# Minibinder design against a very-long-chain (3R)-3-hydroxyacyl-CoA dehydratase

The target is a very-long-chain (3R)-3-hydroxyacyl-CoA dehydratase from Pentapetalae, a group of flowering plants. The sequence used may cover only one domain.

Target sequence: MPPPSNLYLFGYNSLQAFGWAIAIFRILSNFISTGSFYGGYASAGDLICLLQSVAFLEVIHGAIGLVPSGVVLPLMQWGGRTHFLLAIVRQIDEVQELPAVFITFLAWSLSEVHCIYCALSRGVVYW

Starting minibinder, 63 residues: MLHLMAITLEAEQEVADRAEAVLDEFEEAMGHDDDPRRRRRIRFLRFAVSFFLPYLRFQLSLL

Here is the predicted structure of the unmutated complex.
């Protein structure tokens, strides 16, 4: 029988994977529909802001020892992505629809889905 | 996975460089206007971009 912390981590990771998968769907759907990178931030920017903000819980998970990540590296990773997203891209409308923003969103989303898929397929949650 | 990280960091740097250029354009357009709220906002955004660019360069150097 898995401990309650493994059930919590499974639920958290599943919700994050679902959210990032929706983000992938939105940005690719917009790209296919319009034939352009324009609209990538408009279609998924608020969702990605929410997912990235909630991802601060991963820093807390490391800090309390729920996962073996430590605190410093997760905090730097979360801080860098959140600063880029909330302090720069969200604040400066003129850069929101650049192709580089689309590439960044797609790469972040694929990385999150890939990492969670790997954790689930290794059975980490089913200990 | 390292290739995806490098692509992402380069894309983030491109966005930050463009944001700096946009802020330069805004400051030139404001050269004769005296709107203190807008000026404070542009200063804050320039600080945010200026802080982030060295952080990105450091991360790129680790790859």
């Amino acid at each position: 029988m898995p401990p309650p912390s493994n059930l919590y981590l499974f639920g958290y990771n599943s919700l994050q994977a679902f959210g990032w998968a929706i983000a992938i769907f939105r940005i690719l759907s917009n790209f296919i529909s319009t034939g352009s990178f324009y609209g990538g931030y408009a279609s998924a920017g608020d969702l990605i802001c929410l997912l990235q903000s909630v991802a601060f819980l991963e820093v807390i998970h490391g800090a309390i020892g729920l996962v073996p990540s430590g605190v410093v590296l997760p905090l730097m990773q979360w801080g860098g992505r959140t600063h880029f997203l909330l302090a720069i891209v969200r604040q400066i409308d003129e850069v929101q629809e650049l192709p580089a923003v689309f590439i960044t969103f797609l790469a972040w989303s694929l990385s999150e889905v890939h990492c969670i898929y790997c954790a689930l397929s290794r059975g980490v949650v089913y200990w | 996975m390292l290739h995806l990280m490098a692509i992402t960091l380069e894309a983030e740097q491109e966005v930050a460089d463009r944001a700096e250029a946009v802020l330069d354009e805004f400051e030139e357009a404001m050269g004769h206007d005296d709107d203190p709220r807008r000026r404070r906002r542009i200063r804050f955004l320039r600080f945010a971009v200026s802080f982030f660019l060295p952080y990105l360069r450091f991360q790129l150097s680790l790859l």

The site is mostly helical and runs from target M76 to S111, with I92 and L98 in loops. It mixes nonpolar residues such as F84, I88 and W108 with polar ones such as H83, Q91 and E94. The binder meets it with two helices.

Every structure and binding effect described here is predicted by computation, not measured. Each candidate is compared with the parent, the best design up to that point.

## Helix 1 beside I92 and W108

The first candidate, L23H, is predicted to weaken binding greatly. In the parent, binder L23 rests against target I92. With histidine the binder cannot be placed confidently, so its new contacts are unknown. A polar ring is plausibly a poor partner for isoleucine, and the leucine stays.

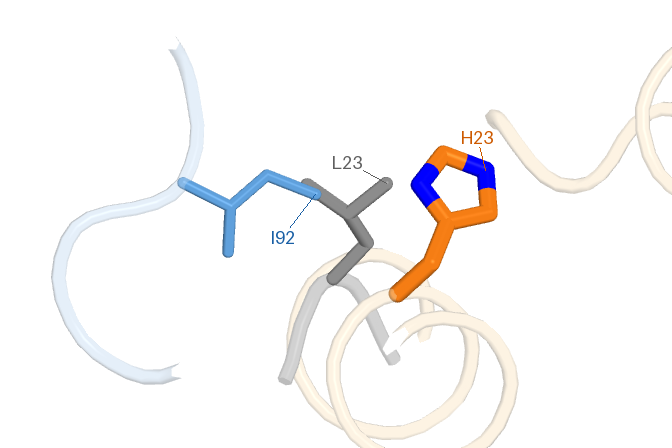
Binder replacement L23H near target I92, with the old side chain in gray, the new one in orange and target residues in blue. The close-ups each come from a single predicted structure, whose polar contacts are dashed; a bond that most other predictions lack is treated as absent in the text.

With E12D, the modelled interaction gets weaker. Binder E12 lies against target F84 and hydrogen-bonds to W108. Aspartate keeps the charge but is one carbon shorter and may not reach as far. This is tentative, since no reliable binding geometry emerges. Glutamate is retained.

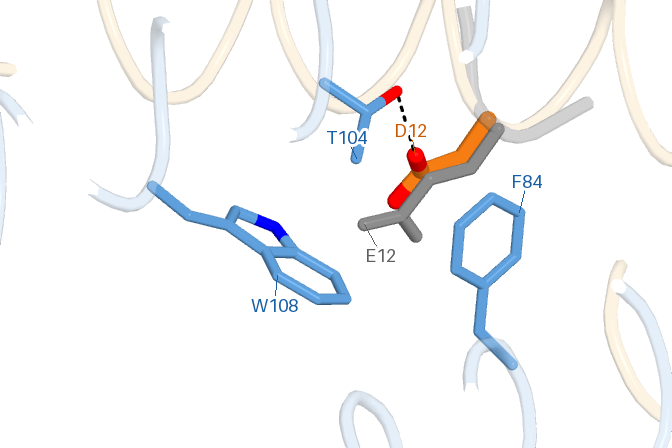
Binder replacement E12D with target F84, T104 and W108.

## The patch around F84

A16V and F52Q, made together, are predicted to strengthen binding. On helix 1, binder A16 has no stable contact, whereas valine reaches target F84. On helix 2, binder F52 lies against target G80, H83, F84 and I88. Glutamine keeps touching F84 and I88 while hydrogen-bonding to H83 and the G80 backbone. Elsewhere, binder E12 gains packing on W108, and the backbone of binder A48 loses its hydrogen bond to H83.

Added nonpolar contact and better polar pairing could both help, and the credit cannot be divided. This candidate becomes the parent.

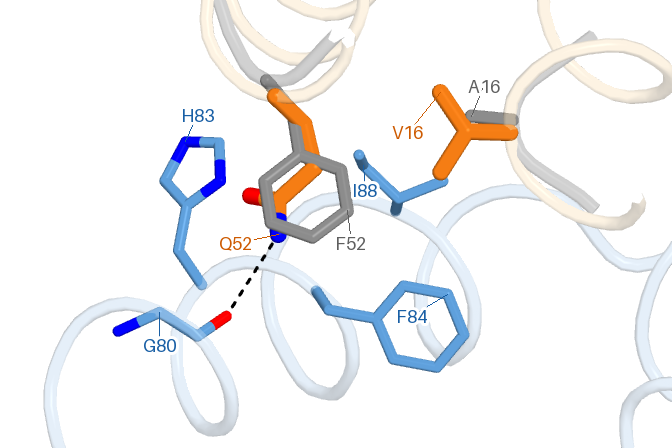
Binder replacements F52Q and A16V with target G80, H83, F84 and I88.

E12Q is predicted to be deleterious. Glutamine still touches target F84 and T104, but it loses both the packing and the hydrogen bond that glutamate makes with W108. Taken with E12D, this suggests that the position needs length and a carboxylate, a good acceptor for the tryptophan NH. The parent is unchanged.

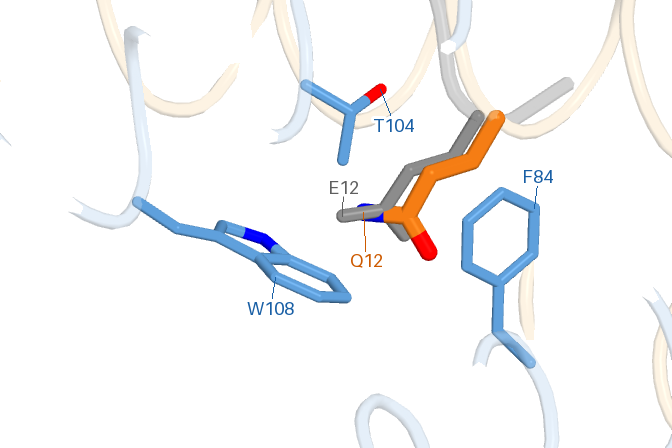
Binder replacement E12Q with target F84, T104 and W108.

Combining A11T with Q52I makes the modelled interaction weaker. Binder T11 keeps alanine's contacts with target A100 and I103 and adds a hydrogen bond to T104. Binder I52 touches H83 and I88 but gives up F84 and the hydrogen bonds to G80 and H83. Other contacts shift too: binder L4 and T8 leave target A107 and E12 leaves T104, while T8 meets W108, L56 meets G80 and the A48 backbone bonds to H83 again.

Losing glutamine's polar contacts is a plausible cause, but neither replacement is tested alone. Both are dropped.

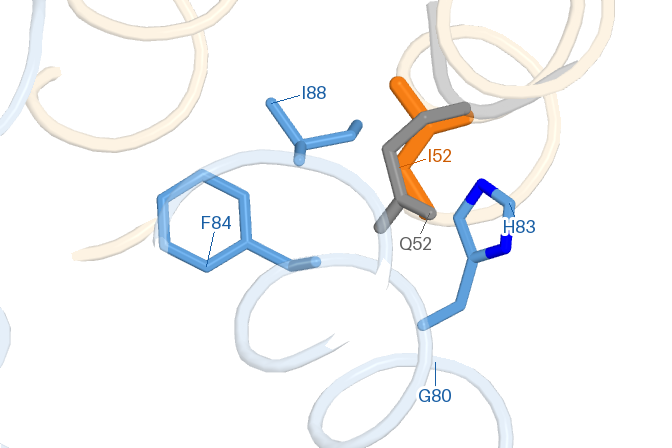
Binder replacement Q52I with target G80, H83, F84 and I88.

## The E94 edge and the binder's loop

F26K is predicted to be neutral. Binder F26 leans on target E94, and lysine turns that contact into a salt bridge, while binder L45 loses touch with I92. A charge pair may gain little here because both partners must shed water to form it. Phenylalanine stays.

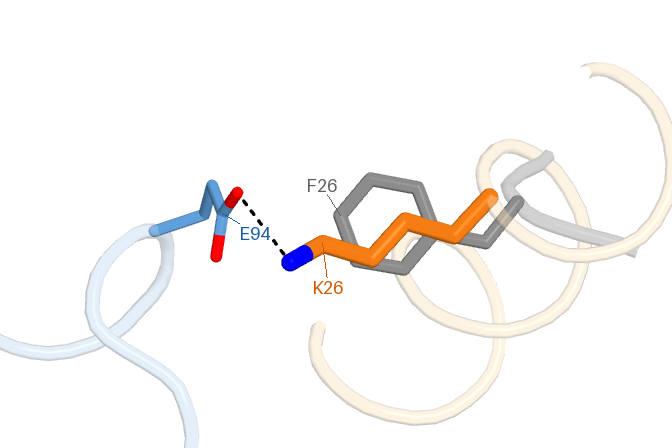
Binder replacement F26K beside target E94.

For G31E, predicted binding is about the same. This position is in the binder's loop, and neither residue makes a lasting contact with the target. The replacement is not adopted.

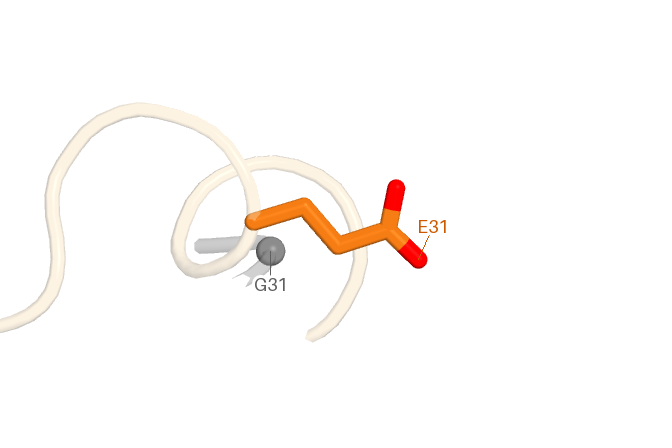
Binder replacement G31E, with no target residue close enough to show.

F26I leaves the modelled interaction essentially unchanged. Isoleucine only grazes target E94, where phenylalanine rests against it. Since aromatic, charged and aliphatic side chains fare alike, position 26 probably contributes little. The parent stands.

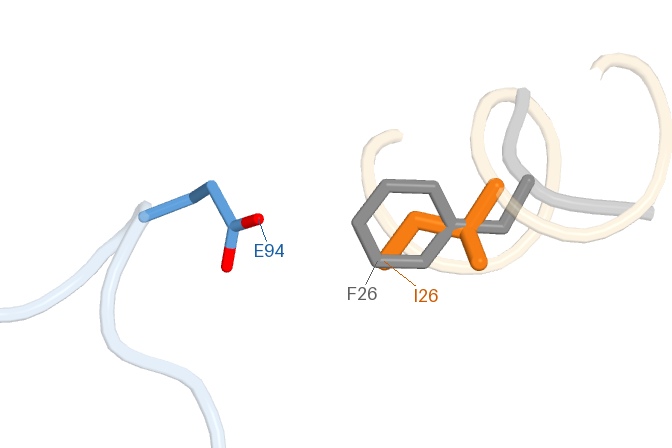
Binder replacement F26I beside target E94.

## Helix 2 at H83, and position 17 on helix 1

A48H is predicted to be beneficial. Binder A48 only brushes target H83, A87 and I88. Histidine packs against H83 and A87 and hydrogen-bonds to H83, and binder V16 now reaches I88. The ring appears to fill spare room while offering a polar partner to the target's histidine. H48 is carried forward.

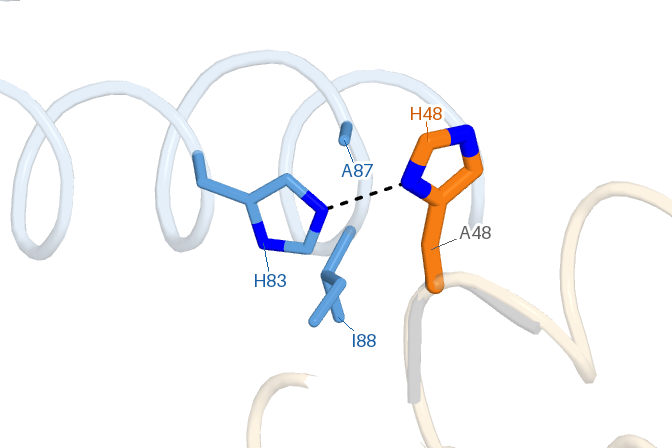
Binder replacement A48H with target H83, A87 and I88.

The modelled interaction gets much weaker with Q52Y. Tyrosine, like glutamine, hydrogen-bonds to the target G80 backbone and touches F84 and I88. It also lies against G80 and H83, but the hydrogen bond to H83 is gone. On helix 1, binder T8 loses A107, and E12 loses its packing on T104 and W108.

The bulky ring may push the binder out of position. Of the residues tried at 52, only glutamine hydrogen-bonds to H83, and it stays.

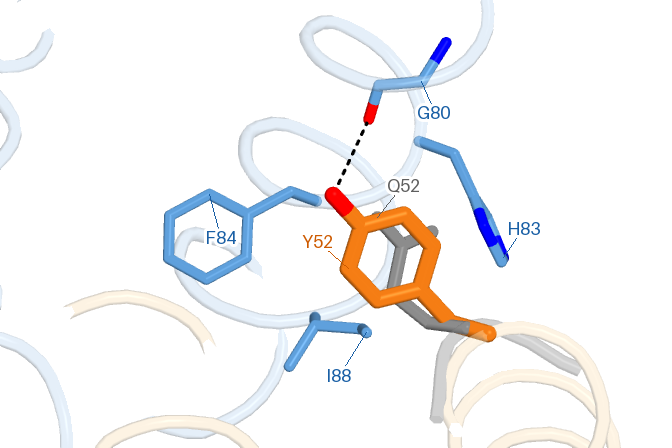
Binder replacement Q52Y with target G80, H83, F84 and I88.

D17Q is predicted to strengthen binding. Neither residue makes steady contact with the target, so the interface offers no explanation. Glutamine suits a helix better than aspartate and may stabilize binder helix 1. This candidate is the new parent.

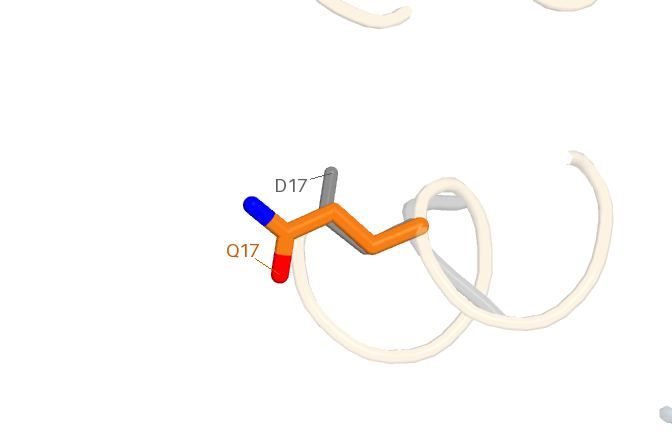
Binder replacement D17Q, with no target residue close enough to show.

H48R is predicted to be strongly deleterious. Arginine keeps histidine's packing on target H83 and A87, but it hydrogen-bonds to the A87 backbone instead of H83. The partner of the bond may matter, or a long, charged side chain may fit poorly here. Histidine is kept.

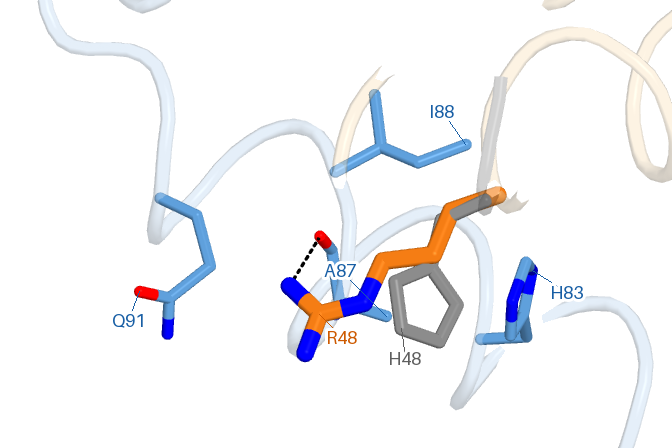
Binder replacement H48R with target H83, A87, I88 and Q91.

## Helix 1 near A100, and the N-terminus

E14A has little effect on predicted binding. Binder E14 touches target A100, which alanine hardly reaches, so this contact seems dispensable. The parent keeps E14.

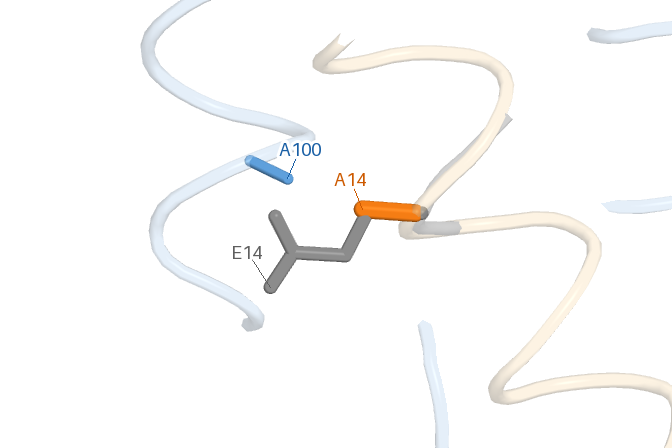
Binder replacement E14A beside target A100.

With M1N, the modelled interaction gets stronger. The binder's first residue has no persistent target contact before or after. Asparagine often caps the start of a helix, which could help, though the contacts cannot confirm this. N1 joins the parent.

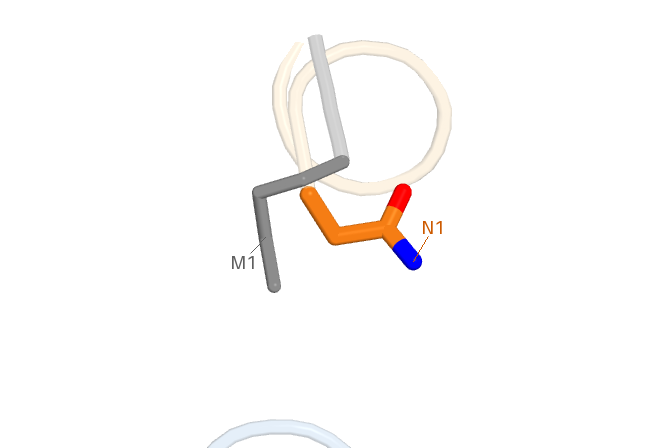
Binder replacement M1N, with no target residue close enough to show.

## The flanks at Q91, M76 and A107

L45Q is predicted to weaken binding. Binder L45 packs against target Q91, whereas glutamine hydrogen-bonds to the Q91 backbone and touches I92. The new bond apparently does not repay the loss of a nonpolar side chain, and leucine remains.

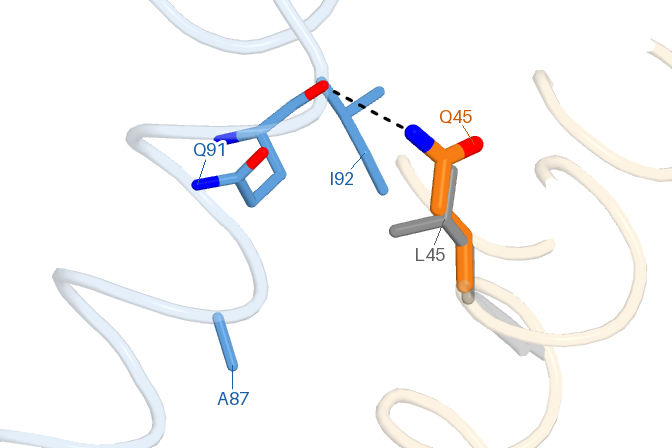
Binder replacement L45Q with target A87, Q91 and I92.

Y55F comes out neutral in the prediction. Removing the hydroxyl from binder Y55 removes its hydrogen bond to the target M76 backbone, while the ring stays on G80. Binder R41 gains a bond to the Q91 backbone, and L23 loses contact with I92. The hydroxyl seems unnecessary, but the candidate does not displace the parent.

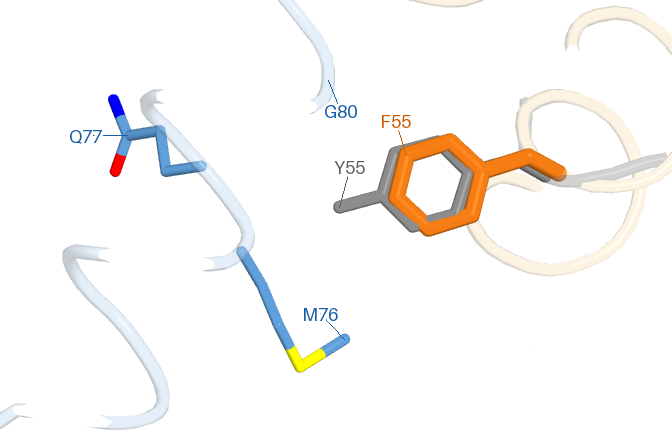
Binder replacement Y55F with target M76, Q77 and G80.

Pairing T8A with Y55F is predicted to be beneficial. Binder T8 packs on target A107, while alanine only skims T104, A107 and W108. F55 again lacks the hydrogen bond but now lies against M76 as well as G80. Binder L4 gains L110, A11 gains T104 and F58 gains M76, while R18 loses V95.

Because Y55F alone is neutral, the gain probably comes from T8A or from the combination. A smaller side chain may let helix 1 settle closer to the target. Both replacements are kept.

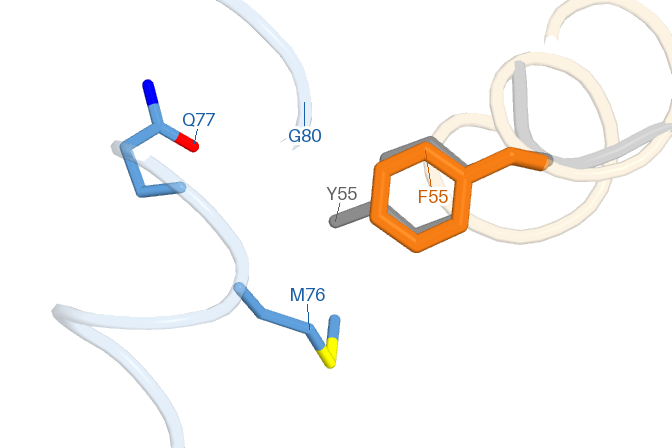
Binder replacement Y55F with target M76, Q77 and G80.

## What the predictions favor

This last candidate is the best overall, with a confidently modelled interface and much stronger predicted binding than the start. It carries M1N, T8A, A16V, D17Q, A48H, F52Q and Y55F.

Final sequence: NLHLMAIALEAEQEVVQRAEAVLDEFEEAMGHDDDPRRRRRIRFLRFHVSFQLPFLRFQLSLL

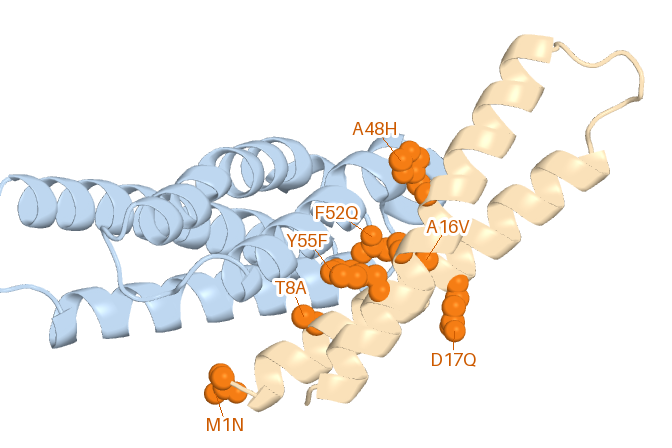
The final complex, with the target in pale blue, the binder in pale orange and side chains that differ from the start as orange spheres.

The predictions favor nonpolar packing with well-placed polar partners. Binder E12 serves target W108, and H48 and Q52 both hydrogen-bond to target H83, with Q52 also engaging the G80 backbone. Binder V15 and V16 cover F84, V49 covers I88, and L4 lies along A107 and L110, although none of these contacts is tested in isolation. Leucine is preferred at binder positions 23 and 45, near the target's Q91 and I92, and alanine at 8 works well alongside F55.

Binder positions 14, 26 and 31 tolerate the replacements tried, while N1 and Q17 are favored without steady target contact. The predictions argue against shortening or neutralizing E12, histidine at 23, glutamine at 45, arginine at 48 and tyrosine at 52. An added salt bridge or hydrogen bond is not enough by itself to improve predicted binding.